Mutations in a minibinder against an MmcQ/YjbR family protein

The binder covers a surface formed by strands, adjoining loops and helical segments of an MmcQ/YjbR family DNA-binding protein from Actinomycetes. Arginines and lysines share this surface with aromatic and small polar side chains. Every structure and outcome described here is a computed prediction, and none comes from a laboratory measurement.

Target sequence: MARSRPARLRDIDEAAAALPEVTRDPPSGGRPSFAVRGRTFAFARGPRKDAFDPETGEPYDDVLAFTCTAEDKESMVSDPDSPWFTTPHWNGYNAVLLLERDLGRLTAEEIREVVTDAWLTKAPKRLAKELLDGP

Starting sequence of the 69-residue minibinder: MEELKLLAVKEDEDDVFYYYKTKDYKHTLIGHKDDPNDLVVQTRDLNGNLLGVIPLSEEEYEEILKQLQ

Structure prediction before any mutation:
């Protein structure tokens, strides 16, 4: 199987679309959110003061959020060379943040796995079991 | 004091969804039937843009439910 190239934004859309019962809001373009049966697991977050460029003081406008387990969150954000981050205001949230501008530091395979894992944290247990068990 | 206006309640086999609004926001309060710790509110602006997915304690969830009644 081909090794994954650097991830691109469309890899998120494609990975989400391949998962069962995912809705995208809006249906195309914009700042998307992705939900499984009404529970959001990934979204483009608008700018907020908790995540800003320290050189300019401006809130980042390209933040992506993905739900995850608390264990995965700790693992992903603890590596100082990792592009994954959190902010003080995300205590208690089981989600990790990534800047779109840093997406190319991940492979397409890695982002696909993150999207699938995010879906697994929110999907109904029966639906998640069907995915994990395969055909 | 900001009032919560209940718009709809929906239910599937796993979750109960309470759709409500405040002055500037639309919210979906979601409770999982089998996991009392899987409680969230999803908040959107009036144009539909998602602003947050905020986990709740049981206390916070029950407080919102009281206000919706």
């Amino acid at each position: 199987m081909a090794r994954s190239r650097p991830a691109r934004l469309r890899d998120i859309d494609e990975a989400a679309a391949a998962l069962p019962e995912v809705t995208r809001d809006p249906p195309s373009g914009g700042r998307p959110s992705f939900a499984v049966r009404g529970r959001t697991f990934a979204f483009a977050r608008g700018p907020r003061k908790d995540a800003f460029d320290p050189e300019t003081g401006e809130p980042y406008d390209d933040v992506l959020a993905f739900t995850c387990t608390a264990e995965d969150k700790e693992s992903m954000v603890s590596d100082p060379d990792s592009p994954w981050f959190t902010t003080p205001h995300w205590n208690g949230y089981n989600a990790v943040l990534l800047l779109e501008r840093d997406l190319g530091r991940l492979t397409a395979e890695e982002i696909r796995e993150v999207v699938t894992d995010a879906w697994l944290t929110k999907a109904p247990k029966r639906l998640a079991k069907e995915l994990l068990d395969g055909p | 004091m900001e009032e919560l206006k209940l718009l709809a309640v929906k239910e599937d086999e796993d979750d109960v969804f309470y759709y409500y609004k405040t002055k500037d926001y639309k919210h979906t309060l979601i409770g999982h039937k089998d996991d009392p710790n899987d409680l969230v509110v999803q908040t959107r602006d009036l144009n539909g843009n998602l602003l947050g997915v905020i986990p709740l304690s049981e206390e916070e969830y029950e407080e919102i439910l009281k206000q919706l009644q």

Each design is made from, and compared with, the best sequence so far, called the parent sequence.

The first design carries Ile54→Asp, at a site in the binder's fifth strand that has no steady contact with the target. With this mutation, the complex is predicted to form far more readily, and the design becomes the parent sequence. Asp54 makes a salt bridge to target Arg48 and a hydrogen bond to target His89, which suggests that its carboxylate reaches polar partners isoleucine cannot use. The binder also shifts: its Phe17, Asp38 and Val40 gain contacts with target Arg39, Lys122 and Tyr93, respectively, while its Glu13 loses a salt bridge to target Arg126 and its Asp14 leaves target Pro124.

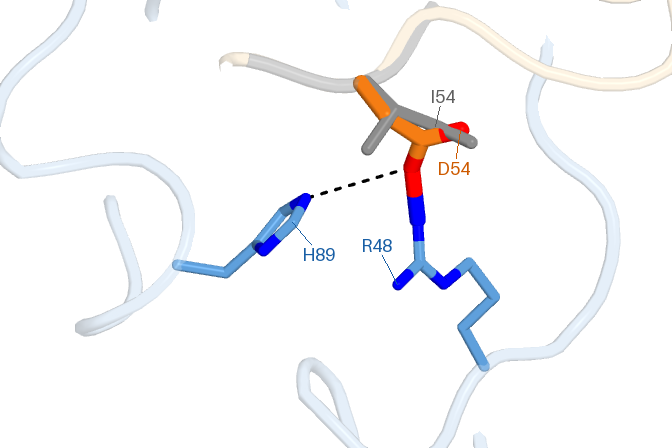
Ile54→Asp with the old binder laid onto the new pose, showing the old side chain in gray, the new one in orange, and target Arg48 and His89 in blue. Only one of the repeated predictions is pictured each time, with dashes for its possible hydrogen bonds; the text counts only contacts that most of the models share.

Asp15→Tyr + Phe17→Glu + Gln42→Thr alters the second and fourth strands. Asp15 pairs with target Arg39, Phe17 rests on target Gly38 and Arg39, and Gln42 hydrogen-bonds to the target backbone at Gly38 and Thr40 and to the Thr40 side chain. In this variant, the binder's predicted hold is far weaker. Tyr15 lies against Arg39 and hydrogen-bonds to target Lys122, and Glu17 takes up a salt bridge to Arg39, but Thr42 only grazes Thr40. The lost backbone hydrogen bonds are a plausible cause, although no mutation is isolated.

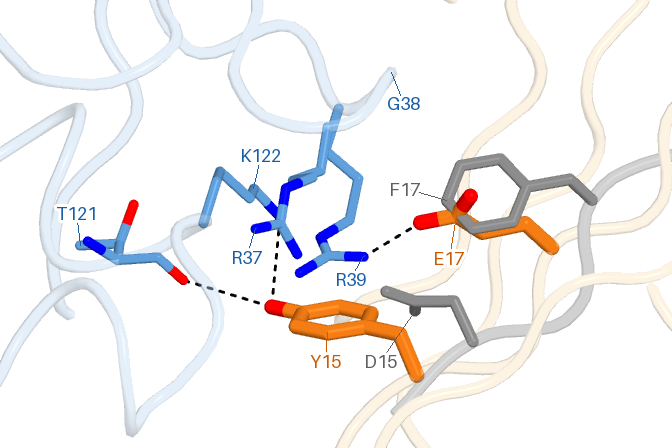
Phe17→Glu and Asp15→Tyr beside target Arg37, Gly38, Arg39, Thr121 and Lys122.

Asp12→Glu + Asp15→Leu + Asp38→Glu replaces two strand residues that form salt bridges with target Arg39 and a loop residue that forms one with target Lys122. When these mutations enter the binder, predicted affinity falls sharply. The binder cannot be placed reliably, so no new contacts are available to explain the loss.

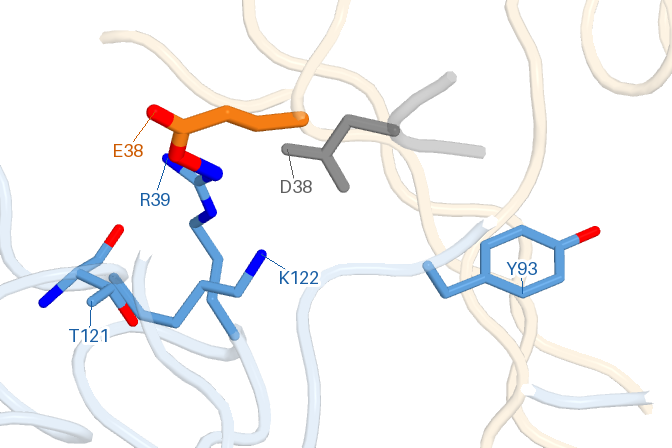
Asp38→Glu with target Arg39, Tyr93, Thr121 and Lys122.

Glu58→Leu lies in the binder's helix, where the glutamate has no lasting partner on the target. With it, the modelled complex seems about as tightly bound, and the mutation is not kept. Leu58 also stays out of the interface, which probably explains the lack of effect.

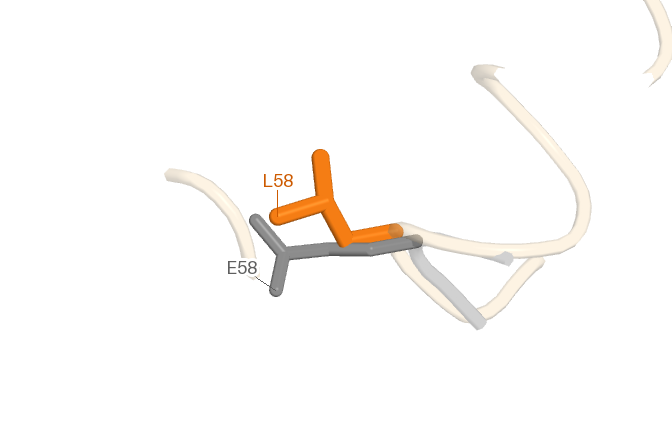
Glu58→Leu, with no target residue near enough to draw.

Asp54→Pro replaces the side chain that links to target Arg48 and His89. Bearing this substitution, the binder is expected to bind far less strongly. No dependable pose emerges. Proline lacks the carboxylate and, having no backbone amide hydrogen, may also disturb the strand.

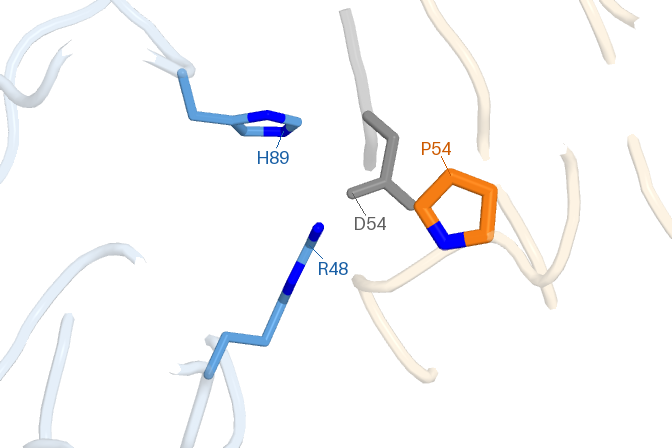
Asp54→Pro laid onto the earlier design's pose, with target Arg48 and His89.

Leu50→Phe changes a loop residue that sits against target Asp25, Ser33 and Phe43. If the binder takes this mutation, the complex is predicted to form more readily, and the design becomes the parent sequence. Phe50 contacts target Ser33, Thr40 and Phe43, and binder Asp54 now also presses against target His89. The larger, flat ring probably covers this patch more fully than leucine does.

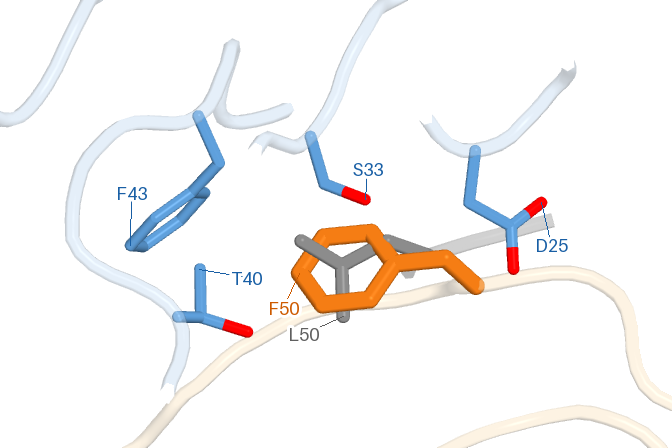
Leu50→Phe with target Asp25, Ser33, Thr40 and Phe43.

Leu4→Lys + Tyr20→Phe + Leu39→Lys affects a loop and the second and fourth strands, at sites without steady target contacts. In this variant, the computed hold on the target is stronger, and all three mutations pass into the parent sequence. The new residues do not engage the target either, so the contacts do not explain the gain, and no single mutation can be credited.

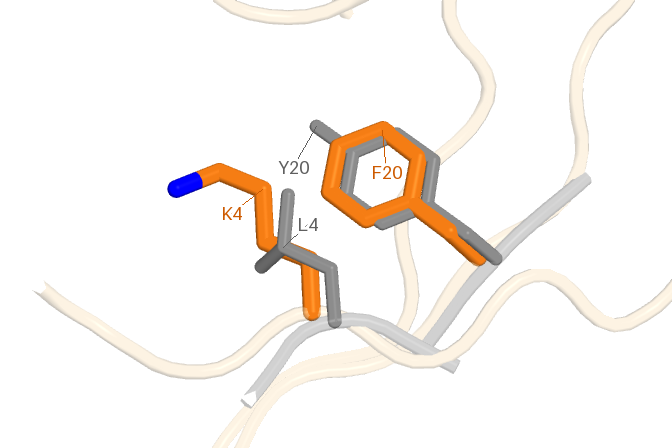
Leu4→Lys and Tyr20→Phe, with no target residue close enough to show.

Ile30→Val shortens a third-strand residue that only brushes target Gly38. When it is introduced, predicted affinity holds about level, and the parent sequence stands. Val30 has no regular contact with the target, suggesting that the original touch contributes little.

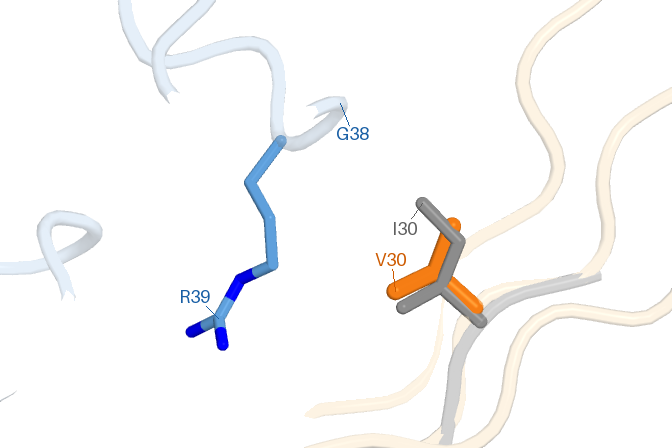
Ile30→Val near target Gly38 and Arg39.

Phe17→Leu replaces the second-strand ring that lies over target Gly38 and Arg39. With this mutation, the modelled complex seems about as tightly bound, and Phe17 is retained. Leu17 still leans on Arg39, and binder Asp14 gains a salt bridge to target Lys125. An aromatic ring therefore appears dispensable here.

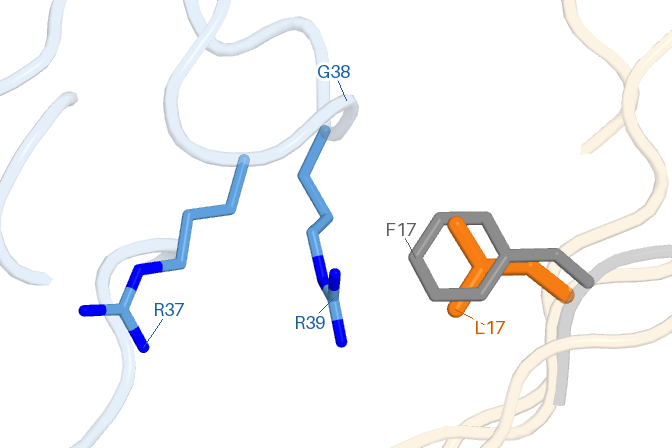
Phe17→Leu beside target Arg37, Gly38 and Arg39.

Phe17→Leu + Asp38→Glu + Leu51→Met repeats that mutation and also changes the loop partner of target Lys122 and a fifth-strand residue that skims target Arg45. Bearing these substitutions, the binder is predicted to bind less strongly. Leu17 stays on target Arg39, Glu38 keeps the salt bridge and adds a hydrogen bond to target Asn94, and Met51 has no steady partner. Since Phe17→Leu alone is neutral, the cost probably lies in the other mutations or the combination, though the contacts offer no clear cause.

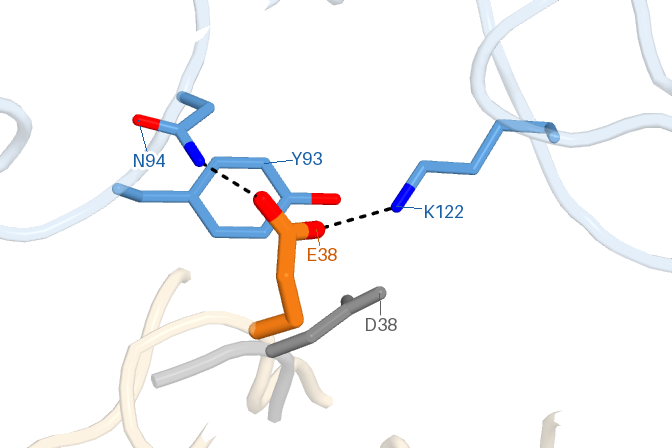
Asp38→Glu with target Tyr93, Asn94 and Lys122.

In Asn37→Thr + Gln42→Glu + Phe50→Leu, the original loop asparagine lightly touches target Gly92 and Tyr93, the glutamine bonds to target Gly38 and Thr40, and the phenylalanine covers target Ser33, Thr40 and Phe43. When all three are replaced, computed affinity falls steeply. Thr37 loses contact, Glu42 bonds only to the Thr40 side chain, and binder Leu50 and Val53 both lack contact with Thr40. Among other rearrangements, binder Asp38 replaces Asp12 as a partner of target Arg39. Reversing the favorable mutation at position 50 probably accounts for part of the loss.

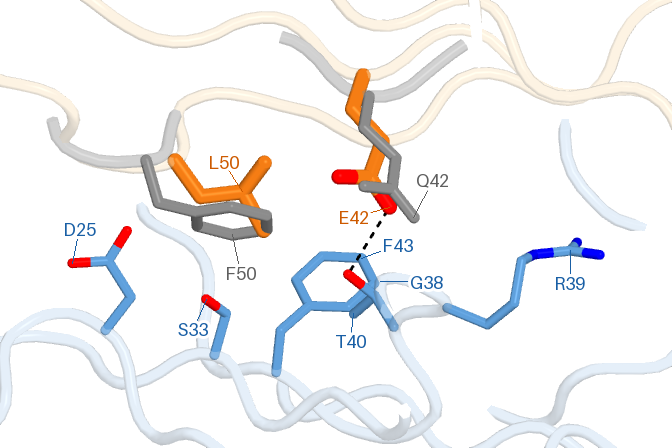
Phe50→Leu and Gln42→Glu with target Asp25, Ser33, Gly38, Arg39, Thr40 and Phe43.

Gln42→Glu alone changes the fourth-strand amide that bonds to target Gly38 and Thr40. In this variant, the predicted hold is essentially unchanged, and the parent sequence keeps glutamine. Glu42 retains the hydrogen bond to the Thr40 side chain but loses those to the backbone. Those backbone bonds thus seem nonessential, and their loss alone may not explain the earlier design containing Thr42.

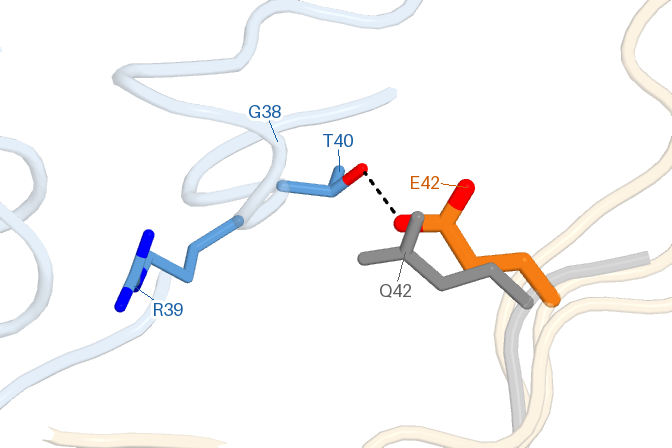
Gln42→Glu beside target Gly38, Arg39 and Thr40.

Asp54→Ser puts a small, neutral side chain in place of the partner of target Arg48 and His89. With it, the modelled complex seems much more loosely bound. Ser54 scarcely reaches His89 and makes no salt bridge, which points to the carboxylate as the important feature. Binder Asp12 also loses target Arg39, and new salt bridges from binder Asp34 and Asp38 to target Lys125 and Arg39 apparently do not compensate.

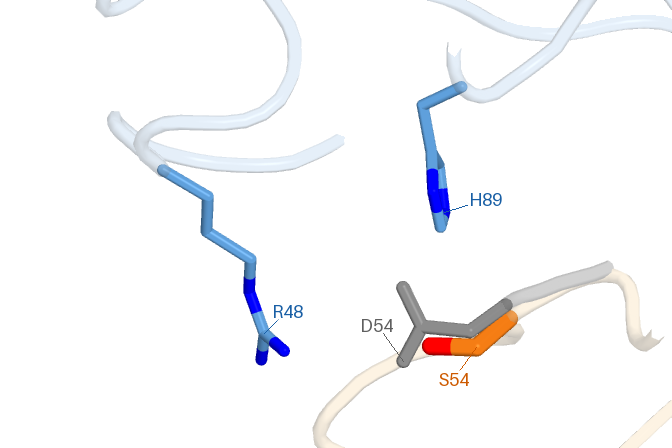
Asp54→Ser with target Arg48 and His89.

Asp54→Lys reverses the charge facing target Arg48 and His89. Bearing this substitution, the binder is expected to bind far less strongly. Lys54 lies against target Tyr93 instead, and the binder shifts, bringing its Glu13 and Asp14 to target Arg126, Arg37 and Pro124 while losing contacts with target Arg39 and Lys122. Repulsion from Arg48 may add to the cost of removing the carboxylate.

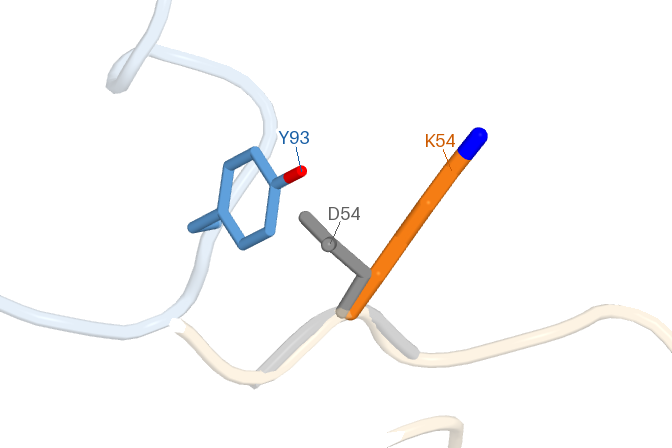
Asp54→Lys with target Tyr93, the old binder laid onto the new pose.

Asn37→Asp + Phe50→Met + Pro55→Gln changes the asparagine near target Gly92 and Tyr93, the ring on the target's Phe43 patch, and a fifth-strand proline nestled against target His89, Trp90 and Tyr93. If the binder undergoes these mutations, the complex is predicted to form far less readily. Asp37 has no steady partner, Met50 keeps the ring's neighbors, and Gln55 only grazes target Lys122 in a shifted pose. Losing the proline's fit against the aromatic cluster is a likely contributor, but it is not tested alone.

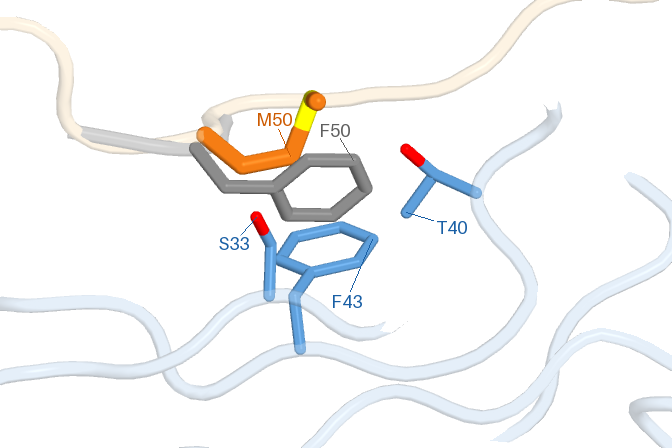
Phe50→Met with target Ser33, Thr40 and Phe43, the old binder laid onto the new pose.

Arg44→Phe + Phe50→Met + Asp54→Lys replaces the fourth-strand arginine paired with target Asp25, the ring on the Phe43 patch, and the aspartate linked to target Arg48 and His89. In this variant, the computed hold is far weaker. Met50 still meets target Ser33, Thr40 and Phe43, but Phe44 and Lys54 make no stable contacts, and the pose moves. Asp54→Lys causes a large loss by itself, so the effect of the other mutations is unresolved.

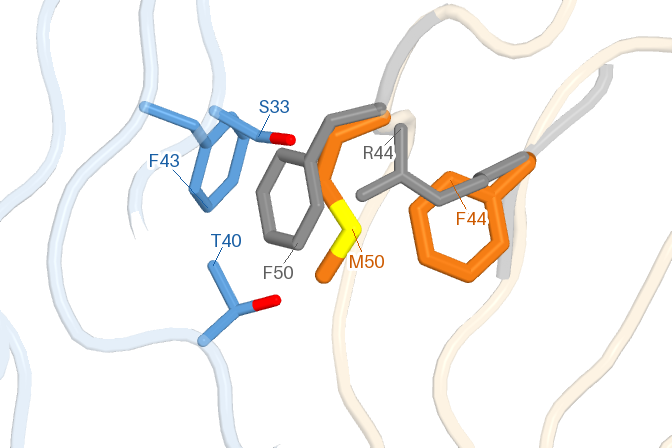
Phe50→Met and Arg44→Phe with target Ser33, Thr40 and Phe43, the old binder laid onto the new pose.

The best design overall carries Leu4→Lys + Tyr20→Phe + Leu39→Lys + Leu50→Phe + Ile54→Asp. It is predicted to bind far better than the starting sequence, and its interface is modelled with confidence.

Final sequence: MEEKKLLAVKEDEDDVFYYFKTKDYKHTLIGHKDDPNDKVVQTRDLNGNFLGVDPLSEEEYEEILKQLQ

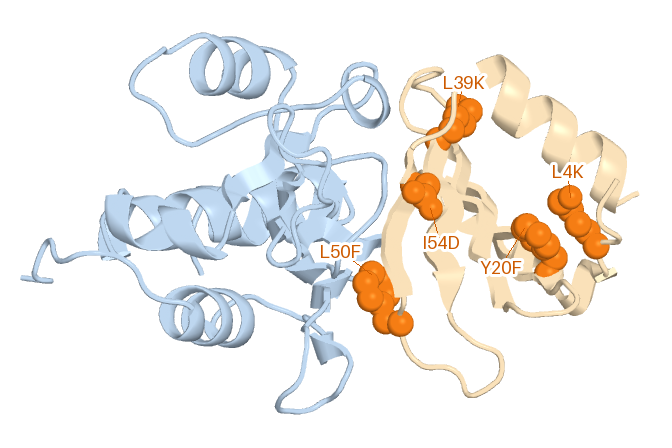
The whole final complex, with the target in pale blue, the binder in pale orange, and side chains that differ from the start as orange spheres.

The predictions most clearly favor aspartate at binder position 54, facing target Arg48 and His89, and they prefer phenylalanine to leucine at position 50, against target Ser33, Thr40 and Phe43. The favored interface also has acidic residues at binder positions 12, 15 and 38 for target Arg39 and Lys122, arginine at 44 for target Asp25, and compact nonpolar residues at 40, 53 and 55 for the target's aromatic side chains, although none of these is tested singly. Position 17 accepts phenylalanine or leucine against target Arg39, and position 42 accepts glutamine or glutamate as a partner for target Thr40. Binder Lys4, Phe20 and Lys39 are favored as a group despite having no steady target contacts. The predictions argue against proline, serine or lysine at 54 and, less specifically, against combinations that remove binder Asp15 or Pro55 or lengthen Asp38 to glutamate.